User: The target is a cupin domain protein of the (S)-ureidoglycine aminohydrolase type, from Burkholderiales: MRYPIAFTTNRVAPEPIAPAPDRVLRGDPQQLAWNHYTDATGQFSAGIWQGEPGAWRVCYDPHEEEFCVLLEGHMTLTADDGAAQEFRVGDAFVVPGGFTGIWENHTRVRKHYAIMALKKN

The starting nanobody is: DVQLVESGGGLVQPGGSLRLSCAASGFTSDIYAMGWFRQAPGKEREFIGAIYLFSGSTFYAVSVKGRFTISRDNSKNTLYLQMNSLRPEDTAVYYCAAVGEGRSIQIHAYYWGQGTLVTVSS

In silico complex, binder last:
């Protein structure tokens, strides 16, 4: 029998992540991810992410989709064509597959995430 | 292309130790982290831990912290998992995995080995 996994009671250690140094534009955007769930296929994951202030380049794989809900902080996503969108606490958004641009945390940001990353076959 | 081949699995008694190896070939400069997962019969794949190639730092799942150690050969071609104080619940197929630059190995592991079986039984 499989049960729901509540993030508040599920104990996972945070994984430290950082952008590659040559992708960092400003600050020292160190990150932590509490990955609470990955499905049996490895293609769906959900958890909590925290990023320190800074700006860095991001490049989402074409077969990757990320749903986000901000829990804390203020950030901007700027597409390569210069189109910018700001997000604040309570905002929900999707970063679609193939997105390229700049992720900037103006403050520490915490968010819930759900990620689909399809395997290539 | 990157290929990962695990070895060192076998039968071990409870309380025993075992060291797994993962030979990497076709390694490119875009590999960011390598790590270990396991899958017990009838259960979902479980992340064990990783080493981050840029910093040399390690990270472990709570379930194995203090009992398992991840290390890497200075030649950078072989990843190890030292497993101590083994328990029957550690019985599983153990997989080596790797992920590209700037990515979480737990979320985005892309390269996988074939697995090596570890059985902990009296």

Where does it sit?

Expert: Its CDR3 loop hydrogen-bonds to target Glu15, forms a salt bridge with target Glu64, and rests against a strand surface around target Tyr113 and Ile115. CDR2 lies along the target's stretch from Ala13 to Pro21. Numbering is sequential along each chain, not an antibody scheme. All structures and binding effects here are computed, not measured.

User: What about mutating binder tyrosine 52 to tryptophan?

Expert: In CDR2, Tyr52 lies against target Glu15 and hydrogen-bonds to it. The mutation is expected to hurt, so the start remains the working design. No reliable pose emerges; the larger ring may be hard to accommodate.

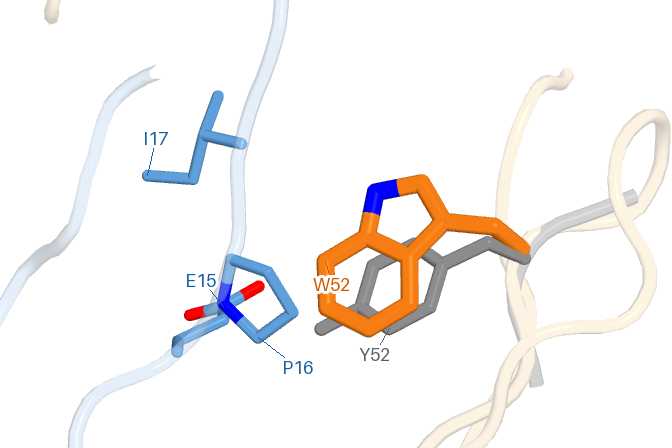
Tyrosine 52 to tryptophan is overlaid on the earlier pose, with the old side chain gray, the new one orange, and target Glu15, Pro16 and Ile17 blue. The close-ups each come from a single predicted structure, whose polar contacts are dashed; some don't hold up in repeat predictions, and the text doesn't count them.

User: And serine 104 to phenylalanine?

Expert: Ser104, in CDR3, also hydrogen-bonds to target Glu15. This design ranks far worse and cannot be placed with confidence. Trading a small hydroxyl for a bulky ring probably costs both the bond and the fit.

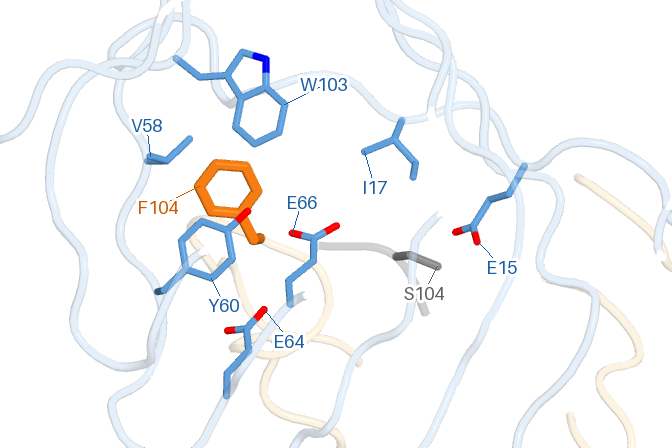
Serine 104 to phenylalanine is overlaid on the earlier pose near target Glu15 and Ile17.

User: Phenylalanine 54 to arginine?

Expert: Phe54 of CDR2 rests on target Pro21. Predicted binding is improved, and this becomes the working design. Arg54 keeps the proline contact, while binder Tyr52 loses its bond to target Glu15. The contacts do not explain the gain, though a charged tip may suit a partly exposed spot.

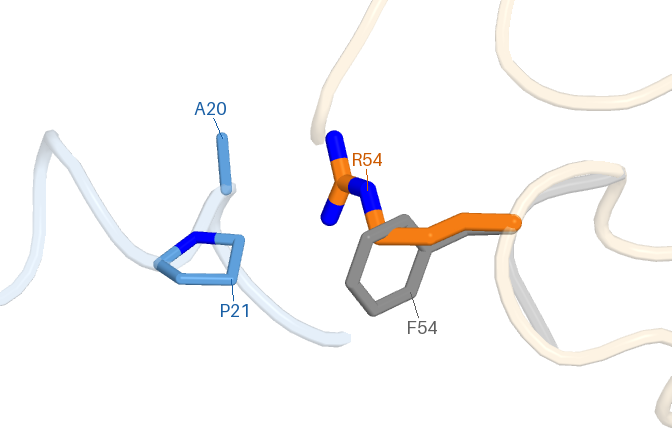
Phenylalanine 54 to arginine appears beside target Ala20 and Pro21.

User: What does arginine 103 to valine do?

Expert: Arg103, in CDR3, forms the salt bridge with target Glu64 and hydrogen-bonds to the backbone of target Cys59. Predicted binding is greatly reduced. There is no dependable pose, but a short, nonpolar side chain could supply neither interaction, which is the likely cause.

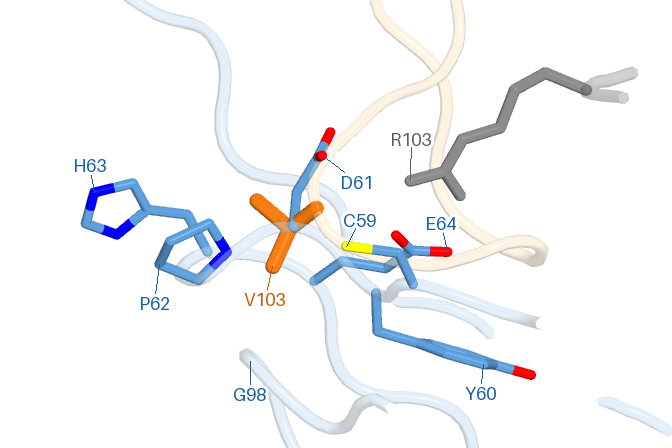
Arginine 103 to valine is overlaid on the earlier pose near target Cys59, Asp61 and Glu64.

User: How about serine 104 to arginine?

Expert: In the working design, Ser104 bonds to target Glu15 and touches target Ile17. The mutant ranks worse. Arg104 keeps only the isoleucine contact, although binder Tyr52 regains its bond to the glutamate. Apparently a well-placed hydroxyl serves better here than a long, positive side chain.

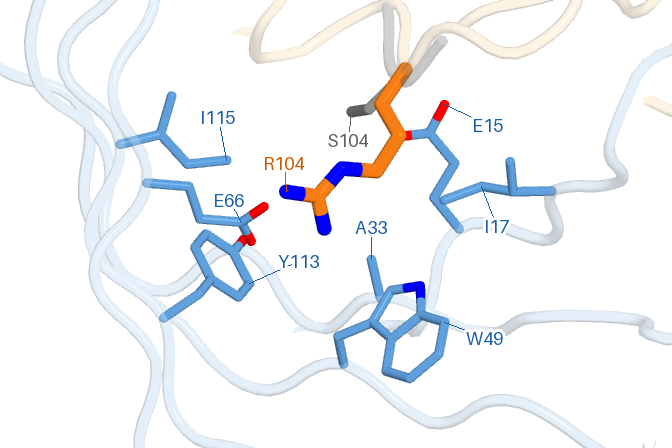
Serine 104 to arginine is shown with target Glu15 and Ile17.

User: Tyrosine 52 to phenylalanine, together with glutamine 106 to tyrosine?

Expert: Tyr52 has no stable contact at this point, while Gln106 of CDR3 hydrogen-bonds to target Glu15 and leans on target Asn35. The pair is expected to hurt badly, and its placement is uncertain. Losing the glutamine's bond is a plausible cause, but neither mutation is tested alone.

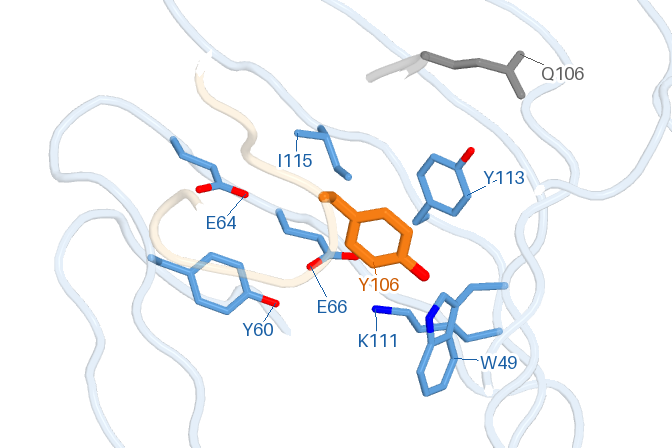
Glutamine 106 to tyrosine is overlaid on the earlier pose near target Glu64, Tyr113 and Ile115.

User: And histidine 108 to valine?

Expert: His108, in CDR3, sits against target Glu64 and hydrogen-bonds to it. Predicted binding is essentially unchanged, so the working design keeps histidine. Valine loses the bond but meets target Glu64, Ile115 and Ala117, and the framework gains contacts with target Tyr37, Thr38 and Ala40. Meanwhile, binder Ile105 loses its bond to target Glu15, and binder Ile107 leaves target Ser45. These shifts may cancel out.

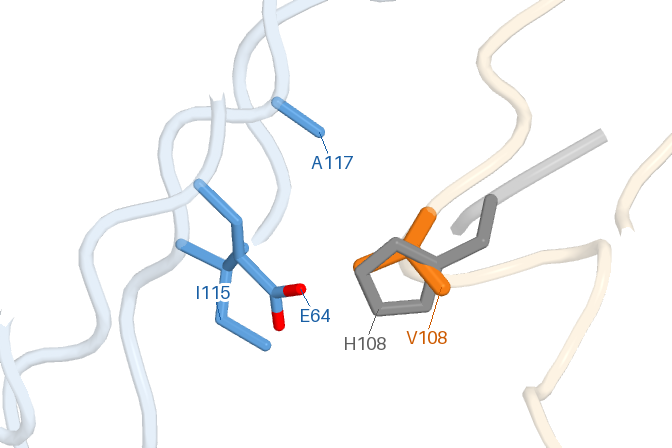
Histidine 108 to valine is shown with target Glu64, Ile115 and Ala117.

User: Isoleucine 107 to threonine?

Expert: This CDR3 residue nestles against target Ser45, Tyr113 and Ile115. With threonine, the design ranks worse. It touches the same residues, and new contacts even appear elsewhere, including a backbone bond from binder Tyr110 to target Lys120. A smaller, polar side chain probably covers this largely hydrophobic patch less well.

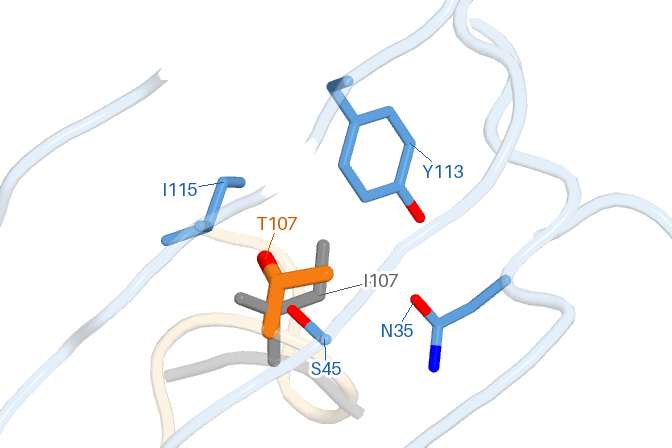
Isoleucine 107 to threonine appears with target Ser45, Tyr113 and Ile115.

User: What about arginine 103 to asparagine?

Expert: Arg103 still engages target Glu64 and the backbone of target Cys59. This design ranks far worse and yields no trustworthy pose. Taken with the valine result, this suggests that the position needs reach and positive charge, beyond mere polarity.

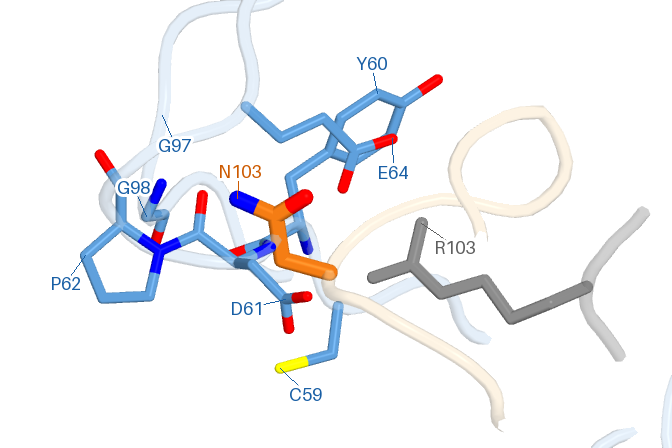
Arginine 103 to asparagine is overlaid on the earlier pose near target Cys59, Asp61 and Glu64.

User: Alanine 33 to threonine?

Expert: Ala33, in CDR1, makes no lasting contact with the target. The mutation is expected to help, and joins Arg54 in the working design. Thr33 has no regular partner either, but the backbone of binder Ala109 gains a hydrogen bond to target Lys119. The effect may be indirect, through how CDR3 is supported.

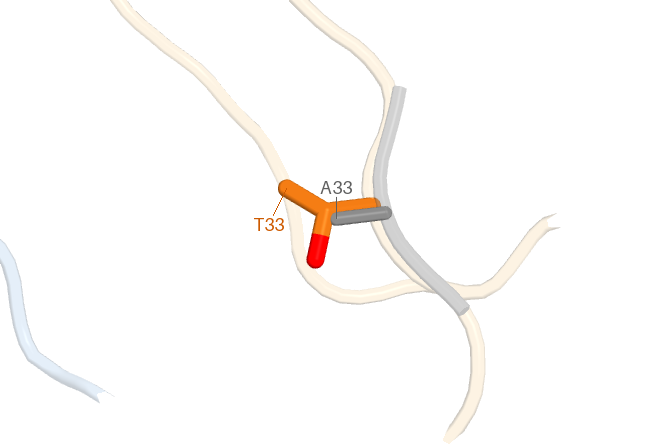
Alanine 33 to threonine is shown with no target residue close enough to draw.

User: Glycine 102 to arginine, plus serine 104 to alanine?

Expert: Gly102 of CDR3 grazes target Ile17 and Ala18, and Ser104 bonds to target Glu15 while touching that same isoleucine. Predicted binding is sharply reduced, with no clear pose. The lost hydroxyl, or bulk where the loop may need glycine's flexibility, could be responsible; the two cannot be separated here.

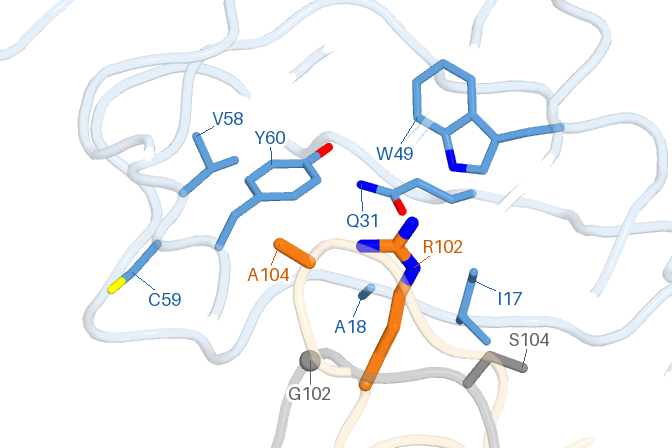
Glycine 102 to arginine and serine 104 to alanine appear with target Ile17 and Ala18.

User: Isoleucine 105 to leucine, with isoleucine 107 to valine?

Expert: In CDR3, Ile105 bonds to target Glu15 through its backbone, and Ile107 covers target Ser45, Tyr113 and Ile115. Together the mutations are expected to hurt. All those contacts persist, and Val107 adds target Asn35, so no lost partner explains it. A smaller residue at 107 may fit less snugly, as with threonine, but the leucine could also contribute.

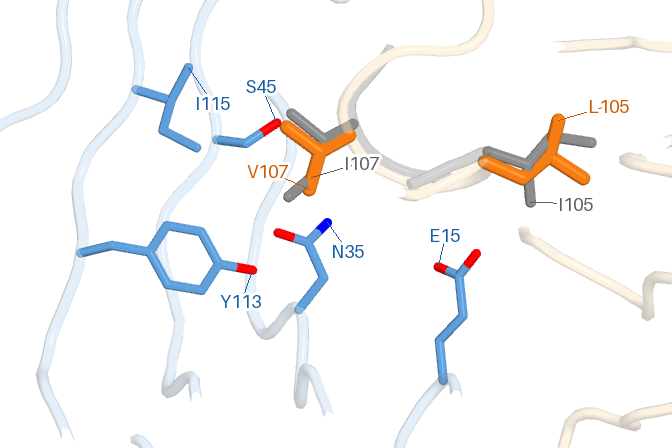
Isoleucine 105 to leucine and isoleucine 107 to valine appear with target Glu15, Tyr113 and Ile115.

User: How do tyrosine 52 to asparagine and tyrosine 110 to threonine fare together?

Expert: Tyr52 now rests on target Pro16 and bonds to its backbone, while Tyr110 of CDR3 lies against target Lys120. The design ranks better, and both mutations enter the working design. Neither new residue contacts the target consistently, and binder Ala109 loses its bond to target Lys119. The contacts leave the gain unexplained, and neither mutation can take sole credit.

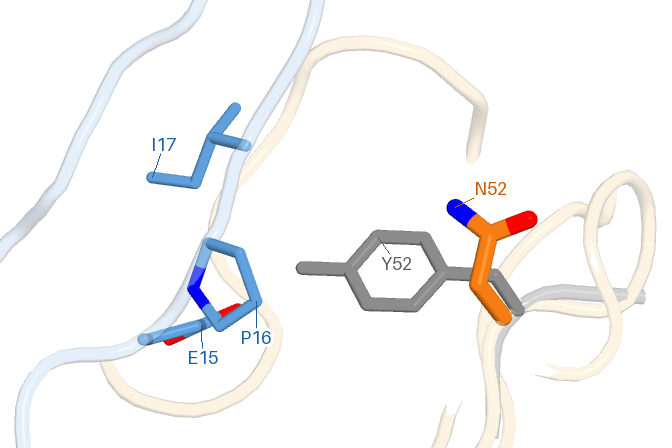
Tyrosine 52 to asparagine is shown with target Glu15, Pro16 and Ile17.

User: And arginine 54 to phenylalanine?

Expert: Arg54 sits on target Pro21. Restoring the starting residue reduces predicted binding. Phe54 finds no stable contact, and binder Arg103 loses a salt bridge that the working design makes with target Asp61. This agrees with the earlier comparison and suggests that position 54 may influence how the whole nanobody sits.

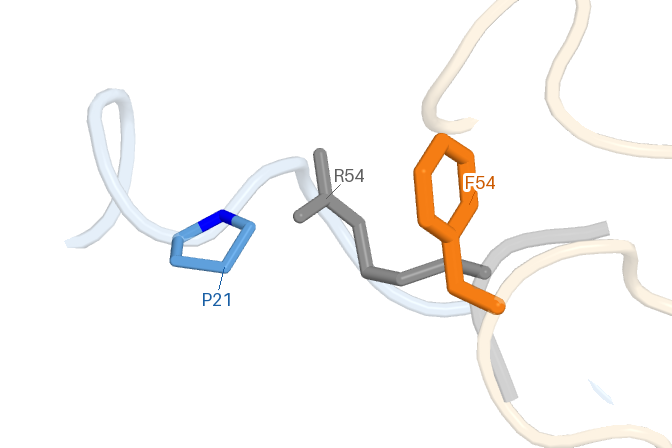
Arginine 54 to phenylalanine appears beside target Pro21.

User: What about histidine 108 to valine in this working design?

Expert: His108 still touches and hydrogen-bonds to target Glu64. Here the mutant ranks worse. Valine only brushes target Glu64 and Ala117, binder Arg103 loses its bridge to target Asp61, and binder Gln106 leaves target Asn35. The compensating contacts seen earlier are missing, which may be why a previously neutral mutation now carries a cost.

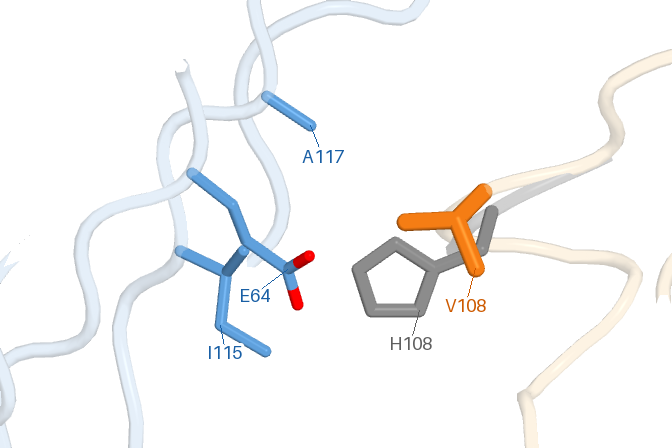
Histidine 108 to valine is shown with target Glu64, Ile115 and Ala117.

User: Which design ranks best overall?

Expert: It combines alanine 33 to threonine, tyrosine 52 to asparagine, phenylalanine 54 to arginine and tyrosine 110 to threonine. It ranks far better than the start, with a confidently predicted interface. Its sequence is: DVQLVESGGGLVQPGGSLRLSCAASGFTSDIYTMGWFRQAPGKEREFIGAINLRSGSTFYAVSVKGRFTISRDNSKNTLYLQMNSLRPEDTAVYYCAAVGEGRSIQIHATYWGQGTLVTVSS

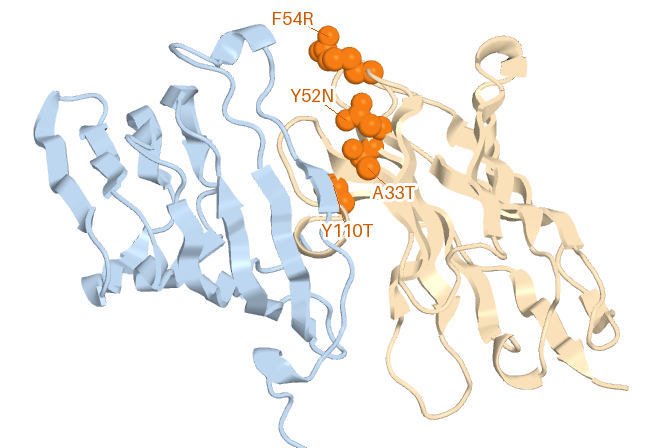
The final complex shows the target in pale blue and the binder in pale orange, with the mutated side chains as orange spheres.

User: So what does this target want from a binder?

Expert: The predictions favor a CDR3 that satisfies the target's acidic residues and covers its hydrophobic patch. On the binder, that means long, positive Arg103 for target Asp61 and Glu64, with His108 also bonding to that glutamate. Target Glu15 takes hydrogen bonds from the binder's small Ser104, its Gln106 and the backbone of its Ile105. A full-sized hydrophobic residue, binder Ile107, suits target Tyr113 and Ile115.

Around this core, binder Arg54 is preferred over phenylalanine beside target Pro21. Binder Phe59 lies on target Glu15 and Pro16, and binder Glu44 pairs with target Arg2, though neither is varied. The binder's Thr33, and its Asn52 and Thr110 as a pair, are favored without steady contacts of their own.

The predictions argue against short, neutral residues at binder position 103, bulk at 104, threonine at 107 and tryptophan at 52. Valine at 108 is neutral at best.